Fitting a minibinder to the ACT domain protein Ilyop_0677

The surface this binder covers has two main parts: the edge of a beta strand, with backbone groups available for hydrogen bonding, and a neighbouring helix that carries both hydrophobic and acidic side chains. It belongs to the UPF0735 ACT domain-containing protein Ilyop_0677, from Fusobacteriota. Every structure and binding outcome described here comes from prediction, and none has been measured.

Target sequence: MSKKEKREYYIVDKRILPNSIQNVIKVNDIVQLEKISKYEAIKRVGISRSTYYKYKDFIKPFFESGKETVFSVYMSLEDKPGVLARILDVVADTGMNILTITQNIPIDRTSKVTISLQTNEDMLRKIEAMLENITGLEGVKDLRVIGSN

Starting binder, 69 residues: MNRILSITSYSNDLDALFDAYKAALRAAKKHGKEYITLTAANGMTVEIDTGLSLAESRAEIRRELEKAQ

Structure prediction before any mutation:
């Protein structure tokens, strides 16, 4: 089989992105919020159409302004007592609203767990700390964020 | 739905279902969840008051699991 591209996402502070990418974000924001044409938004921001269309679909905000965001954390857990409980304690300490927990059948003594969380822009630092703390727990593998609403 | 935490489990075994409930209970209480909704692999769903004792909670899971046979 030919190489299959797997979608990988990173959460970054937009201030570290190249100016061209920051301008693409500005165009996307204007189009979504003000409902004007892409042509008018591109013109207002002052980037080329080729730059905009090259990047426009690869960047999206993690948070919607003024709204709570639901995101999911996916991980592989060793099938040992107490691993899930420790993870849920870390999540609880953030104060984020846990919506759902799904645990799949263990395969090779490892189960897949997905936790859905409701959060907002003010919680970003706590999300970062949570992910670091979970990754550091014994029995946790392959931790990743699976996107947002 | 901010008062309910939902768990979907891979098992129909009482001990495994109760272990999943227990793992989530502290987090549920800390975030003010009044209920945990637990769904077993066979589709059985039970809504459990987080204020119940562990023994009462286990008994509720047992009762609903037995009904779903």
């Amino acid at each position: 089989m030919s190489k299959k591209e797997k979608r990988e996402y990173y959460i970054v502070d937009k201030r570290i992105l190249p100016n061209s990418i920051q301008n693409v974000i500005k165009v996307n924001d204007i189009v979504q919020l003000e409902k004007i044409s892409k042509y008018e938004a591109i013109k207002r921001v002052g980037i080329s159409r080729s730059t905009y269309y090259k990047y426009k679909d690869f960047i999206k905000p993690f948070f919607e302004s003024g709204k709570e965001t639901v995101f999911s954390v996916y991980m592989s857990l060793e099938d040992k007592p107490g691993v899930l409980a420790r993870i849920l304690d870390v999540v609880a300490d953030t104060g984020m609203n846990i919506l759902t927990i799904t645990q799949n059948i263990p395969i090779d003594r490892t189960s897949k767990v997905t936790i859905s969380l409701q959060t907002n822009e003010d919680m970003l630092r706590k999300i970062e700390a949570m992910l670091e703390n979970i990754t550091g727990l014994e029995g946790v593998k392959d931790l990743r964020v699976i996107g947002s609403n | 739905m901010n008062r309910i935490l939902s768990i979907t489990s891979y098992s129909n075994d009482l001990d495994a279902l109760f272990d999943a409930y227990k793992a989530a209970l502290r987090a549920a209480k800390k975030h003010g969840k009044e209920y945990i909704t637990l769904t077993a692999a066979n589709g059985m769903t039970v809504e459990i008051d987080t204020g119940l004792s562990l023994a009462e909670s286990r008994a509720e899971i047992r009762r609903e699991l037995e009904k779903a046979q």

The binder's first strand lies along the target's strand, with S6, T8 and the loop residue Y10 making backbone hydrogen bonds along target L99, I101 and Q103. The binder's first helix meets the target's helix from L84 to D93. Each round makes one or two swaps in the incumbent, the best design so far, and is judged against it. Swap positions always refer to the binder.

Does a variant with K to Y at position 30 and H to S at position 31 do at least as well as the incumbent? No, it is predicted to fall short, and the starting design stays. Binder K30 rests against target A92 and forms a salt bridge with D93, while binder H31 hydrogen bonds to the backbone of target G95, M96 and N97. The variant cannot be placed reliably on the target, so its contacts are unknown. Losing the positive charge or the histidine's reach could each hurt, but the two effects cannot be separated.

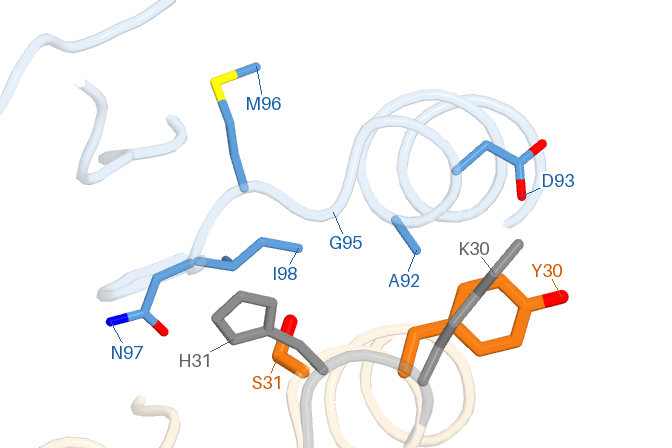
K to Y at position 30 and H to S at position 31, with old side chains in gray, new ones in orange, and target residues including A92, D93 and N97 in blue. These views use one predicted model apiece and draw its polar contacts as dashes; the text follows the consensus of the predictions, so the two can differ.

Is A to I at position 23 a swap that raises affinity? No, predicted affinity is about the same, and the incumbent stays. The alanine touches target L84 and A85, whereas the isoleucine touches L84 and L88, and contacts shift a little around binder L5 and H31. This hydrophobic patch seems to accept the larger side chain without rewarding it.

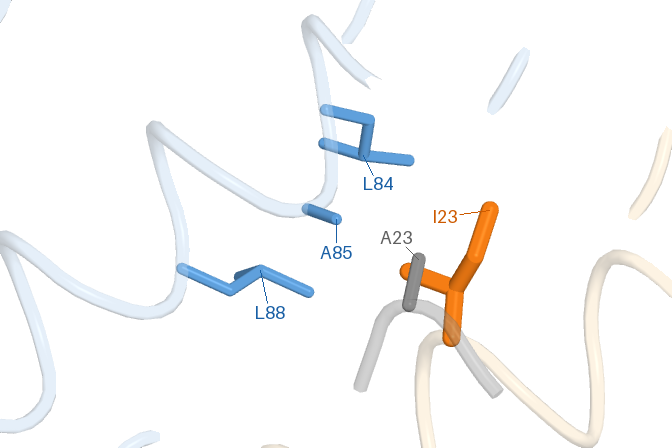
A to I at position 23, beside target L84, A85 and L88.

What does A to F at position 20 do to complex formation? Complex formation is predicted to be strongly favoured, and the variant becomes the incumbent. The alanine has no lasting contact with the target. The phenylalanine reaches L84 on the target's helix as well as I101 and Q103 on its strand. The ring probably fills a space between the two, burying nonpolar surface that a methyl group cannot reach.

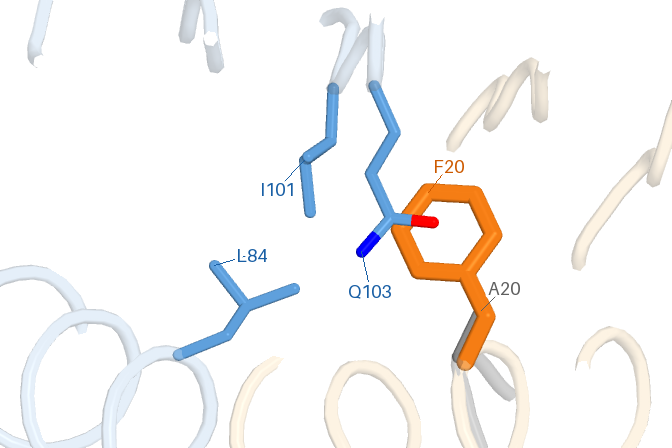
A to F at position 20, with target L84, I101 and Q103.

Is I to K at position 7 likely to strengthen binding? No, it is predicted to weaken it greatly, and the swap is dropped. The isoleucine lies against target I101. The lysine instead makes backbone hydrogen bonds with target I101 and Q103. Binder L5 and S9 also take up backbone pairing, while L5 loses its side-chain contacts with target I98 and I101. This suggests that the strand slips out of register, perhaps to keep a charge out of a hydrophobic site.

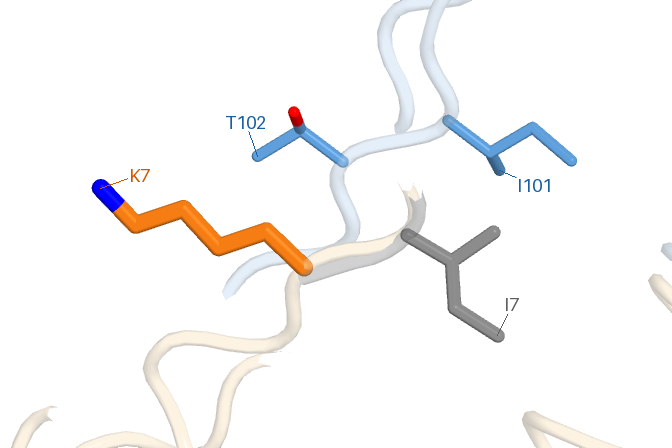
I to K at position 7, next to target I101 and T102.

Is binding gained or reduced with S to K at position 6 and A to I at position 23? Gained, in the prediction, and both swaps join F20 in the incumbent. Position 6 keeps its backbone bonds to target L99 and I101, position 23 still meets target L84 and A85, and binder K33 picks up a contact with target I98. These modest changes do not explain the gain. Isoleucine alone is neutral in the starting design, but that design lacks F20, so neither swap can take the credit here.

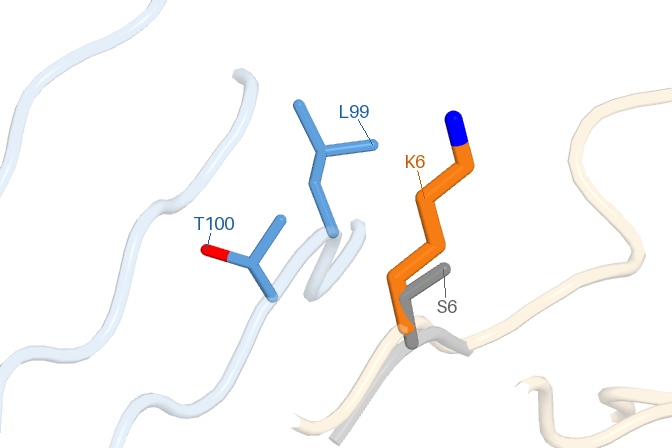
S to K at position 6, with target L99 and T100.

With T to S at position 8 and I to Y at position 23, does the binder still match the incumbent? No, its predicted binding is weaker, and neither swap is kept. The serine preserves the threonine's backbone bonds and its contact with target T102, and binder S9 adds a hydrogen bond to target Q103. The tyrosine touches target A85 but gives up L84. Its ring may fit the patch poorly, or serine may support the strand less well than threonine does.

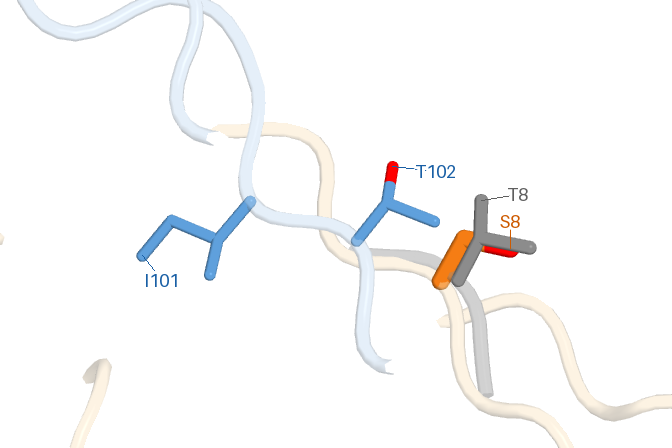
T to S at position 8, beside target I101 and T102.

Does T to L at position 8 bring a gain in affinity? No, computed affinity is essentially unchanged, so threonine stays. Both residues hydrogen bond through their backbone to target I101 and Q103, and both lean on T102. Backbone pairing seems to be the main job here, and the threonine's hydroxyl appears dispensable.

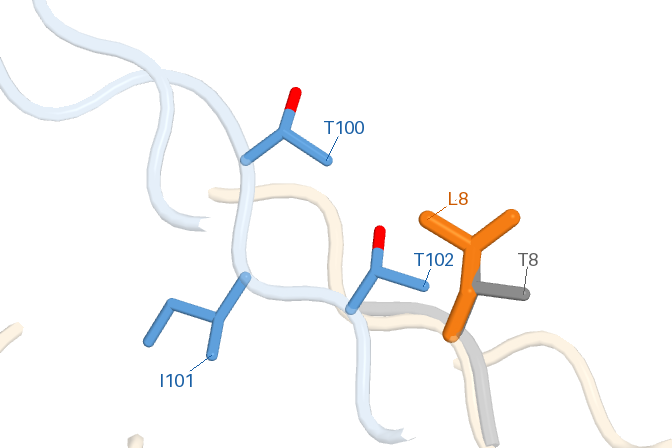
T to L at position 8, with target T100, I101 and T102.

How do T to M at position 8 and A to E at position 27 affect complex formation? It is predicted to be disfavoured, and the incumbent holds. The methionine keeps the threonine's contacts and adds target T100. The glutamate touches target L88, as the alanine does, but brings a negative charge close to target D89. Binder K30 also loses touch with target A92, and binder H31 loses its bond to target M96. Repulsion or crowding at position 27 is a plausible cause, though neither swap is tested alone.

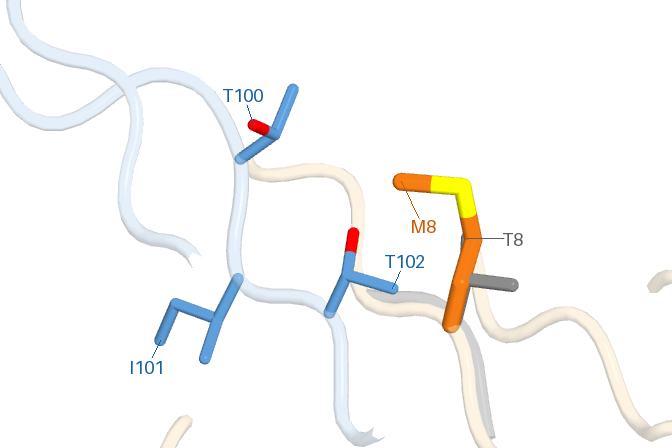
T to M at position 8, alongside target T100, I101 and T102.

Is H to N at position 31 likely to tighten binding? Yes, tighter binding is predicted, and the swap is carried forward. In the incumbent, the histidine touches target A92 and I98 and hydrogen bonds to the backbone of M96. The asparagine bonds to the backbone of both M96 and I98 and still rests against I98, although binder K33 loses its side-chain contact there. The compact amide can both donate and accept hydrogen bonds, which probably suits the exposed backbone where the target's loop becomes a strand.

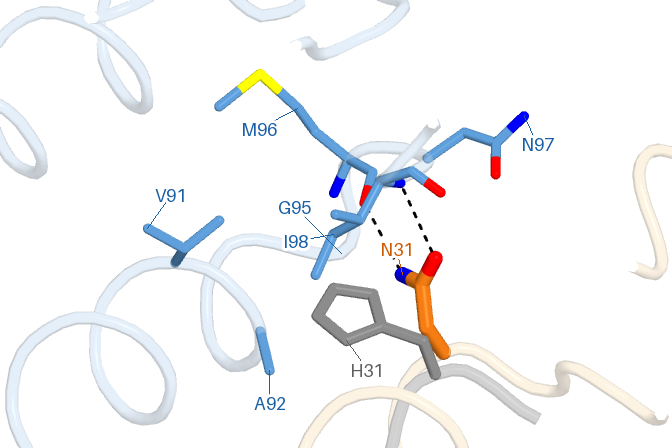
H to N at position 31, with target residues including A92, M96, N97 and I98.

Does binding rise or fall with N to E at position 2? Neither; it is predicted to stay about level, and the swap is set aside. The asparagine only grazes target N97 and L99, and the glutamate grazes N97 alone. This loop position seems too peripheral for the new charge to matter.

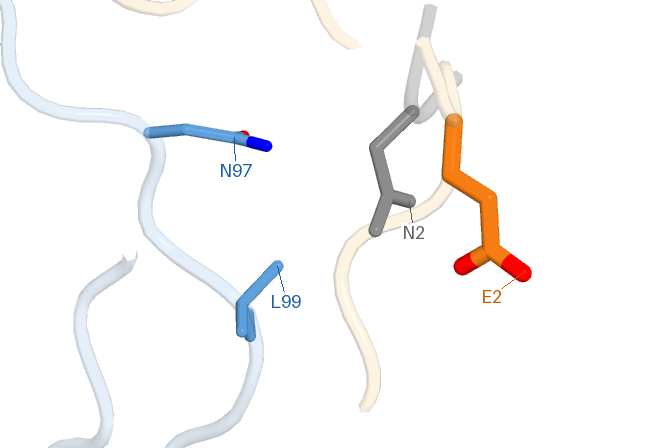
N to E at position 2, near target N97 and L99.

Can a variant with I to R at position 7 and Y to F at position 10 meet the bar the incumbent sets? No, it is predicted to fall far short, and both swaps are dropped. Binder I7 contacts target I101, and binder Y10 lies across target Q103, N104, I105 and P106. No dependable arrangement of the complex emerges for the variant. Arginine is the likelier cause, given how lysine fares at the same position, but a cost from removing the tyrosine's hydroxyl cannot be excluded.

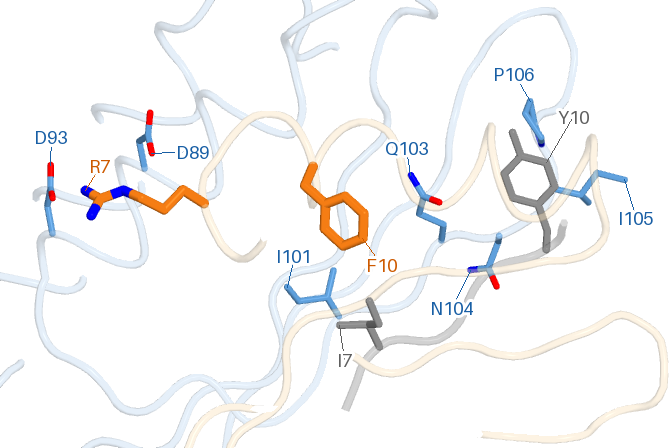
I to R at position 7 and Y to F at position 10, with the variant laid onto the earlier design's pose and target residues including I101, Q103 and P106.

Is N to H at position 2 a gain-of-affinity swap? No, modelled affinity hardly moves, and asparagine stays. The faint contact with target N97 remains and the one with L99 goes. As with glutamate, the side chain appears to contribute little from the rim of the interface.

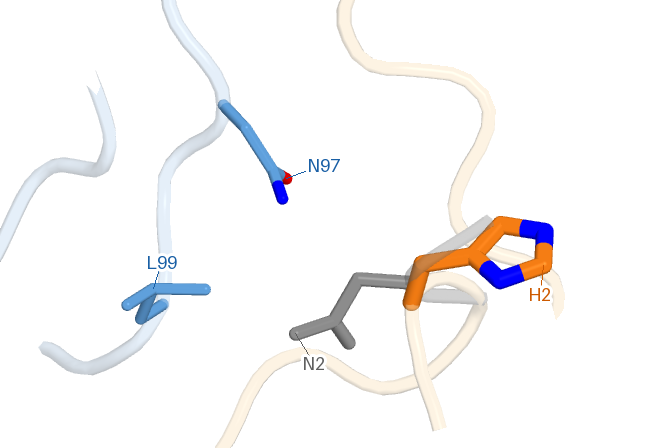
N to H at position 2, near target N97 and L99.

What happens to complex formation with A to V at position 27? It is predicted to be strongly disfavoured, so alanine stays. The alanine sits against target L88, but the valine holds no consistent contact with the target. The binder shifts position, and its K30 loses the salt bridge to target D93. The two helices probably approach too closely here to admit a branched side chain, even a hydrophobic one.

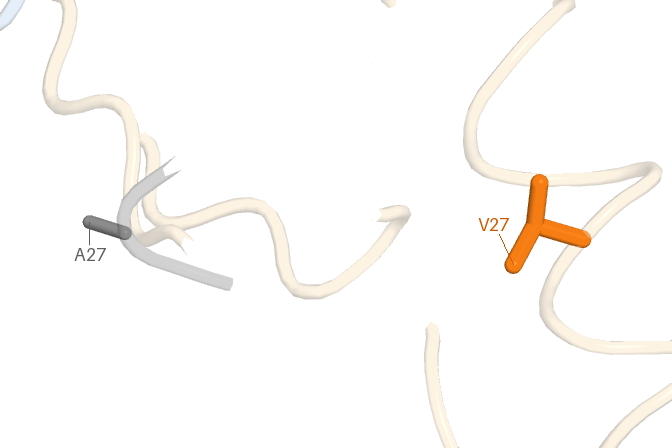
A to V at position 27, with the old binder laid onto the new pose and no target residue close enough to be drawn.

Should L to F at position 5 strengthen binding? No, it is expected to weaken it, and leucine is retained. The leucine contacts target I98, T100 and I101, and the phenylalanine keeps these and adds L99. The contacts therefore do not explain the loss. The rigid ring may simply fit less comfortably beside the strand.

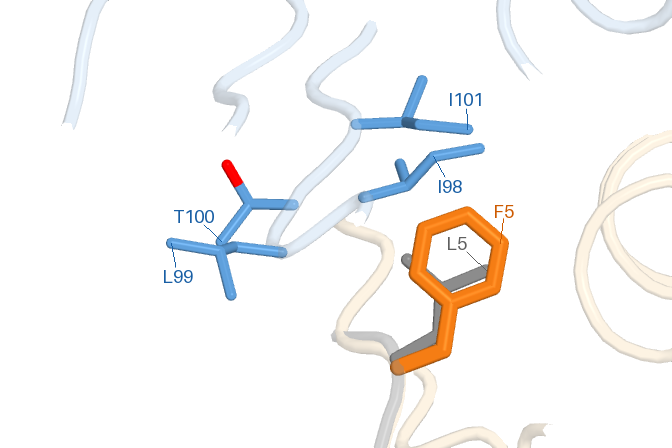
L to F at position 5, with target I98, L99, T100 and I101.

Is binding gained or reduced with A to D at position 16? Neither; predicted binding is much the same, and the incumbent stays. Neither alanine nor aspartate keeps up any contact with the target, which probably explains why this part of the binder's helix tolerates a charge.

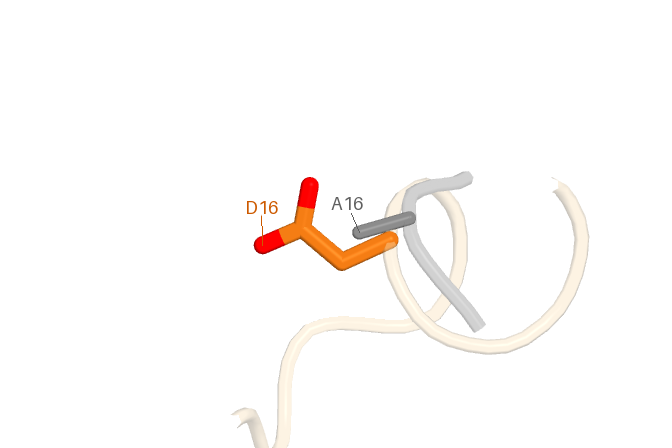
A to D at position 16, with no target residue near enough to be drawn.

Is a binder with I to M at position 7 at least as good as the incumbent? Yes, it is predicted to roughly match it, though without a gain the isoleucine stays. The methionine only brushes target I101, where the isoleucine makes fuller contact, and binder K30 loses its salt bridge to target D89. Set beside the lysine and arginine variants, this suggests that staying nonpolar matters more here than exact shape.

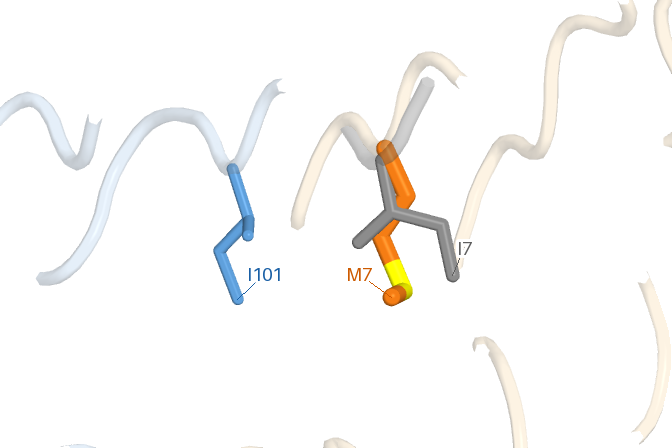
I to M at position 7, beside target I101.

The best design overall carries S to K at position 6, A to F at position 20, A to I at position 23 and H to N at position 31. It is predicted to bind far better than the starting design, and its interface is modelled with confidence.

Its sequence: MNRILKITSYSNDLDALFDFYKIALRAAKKNGKEYITLTAANGMTVEIDTGLSLAESRAEIRRELEKAQ

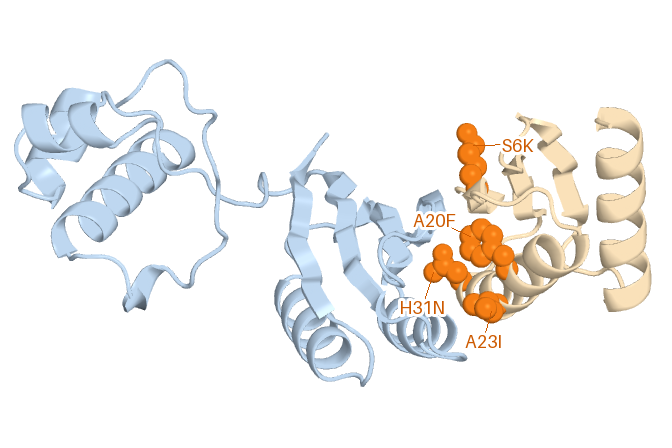
The whole final complex, with the target in pale blue, the binder in pale orange and the side chains that differ from the start as orange spheres.

What does this target want from a binder? The predictions favour a strand that pairs with target L99, I101 and Q103 through the backbone of binder positions 6, 8 and 10, with Y10 covering the target's following loop. They prefer leucine to phenylalanine at position 5, and accept isoleucine or methionine at 7 and threonine or leucine at 8. On the binder's helix, the clearest benefit comes from phenylalanine at 20, spanning target L84, I101 and Q103. Isoleucine fits at 23, alanine is preferred at 27, and asparagine at 31 bonds to the target's backbone. Binder R26 and K30 supply positive charges opposite target D89 and D93, though neither is tested alone.

Positions 2 and 16 are indifferent to the swaps tried. The predictions argue most strongly against a positive charge at position 7 and added bulk at 27. On the weaker evidence of paired swaps, they also discourage an acid at 27, tyrosine at 23, and tyrosine at 30 combined with serine at 31.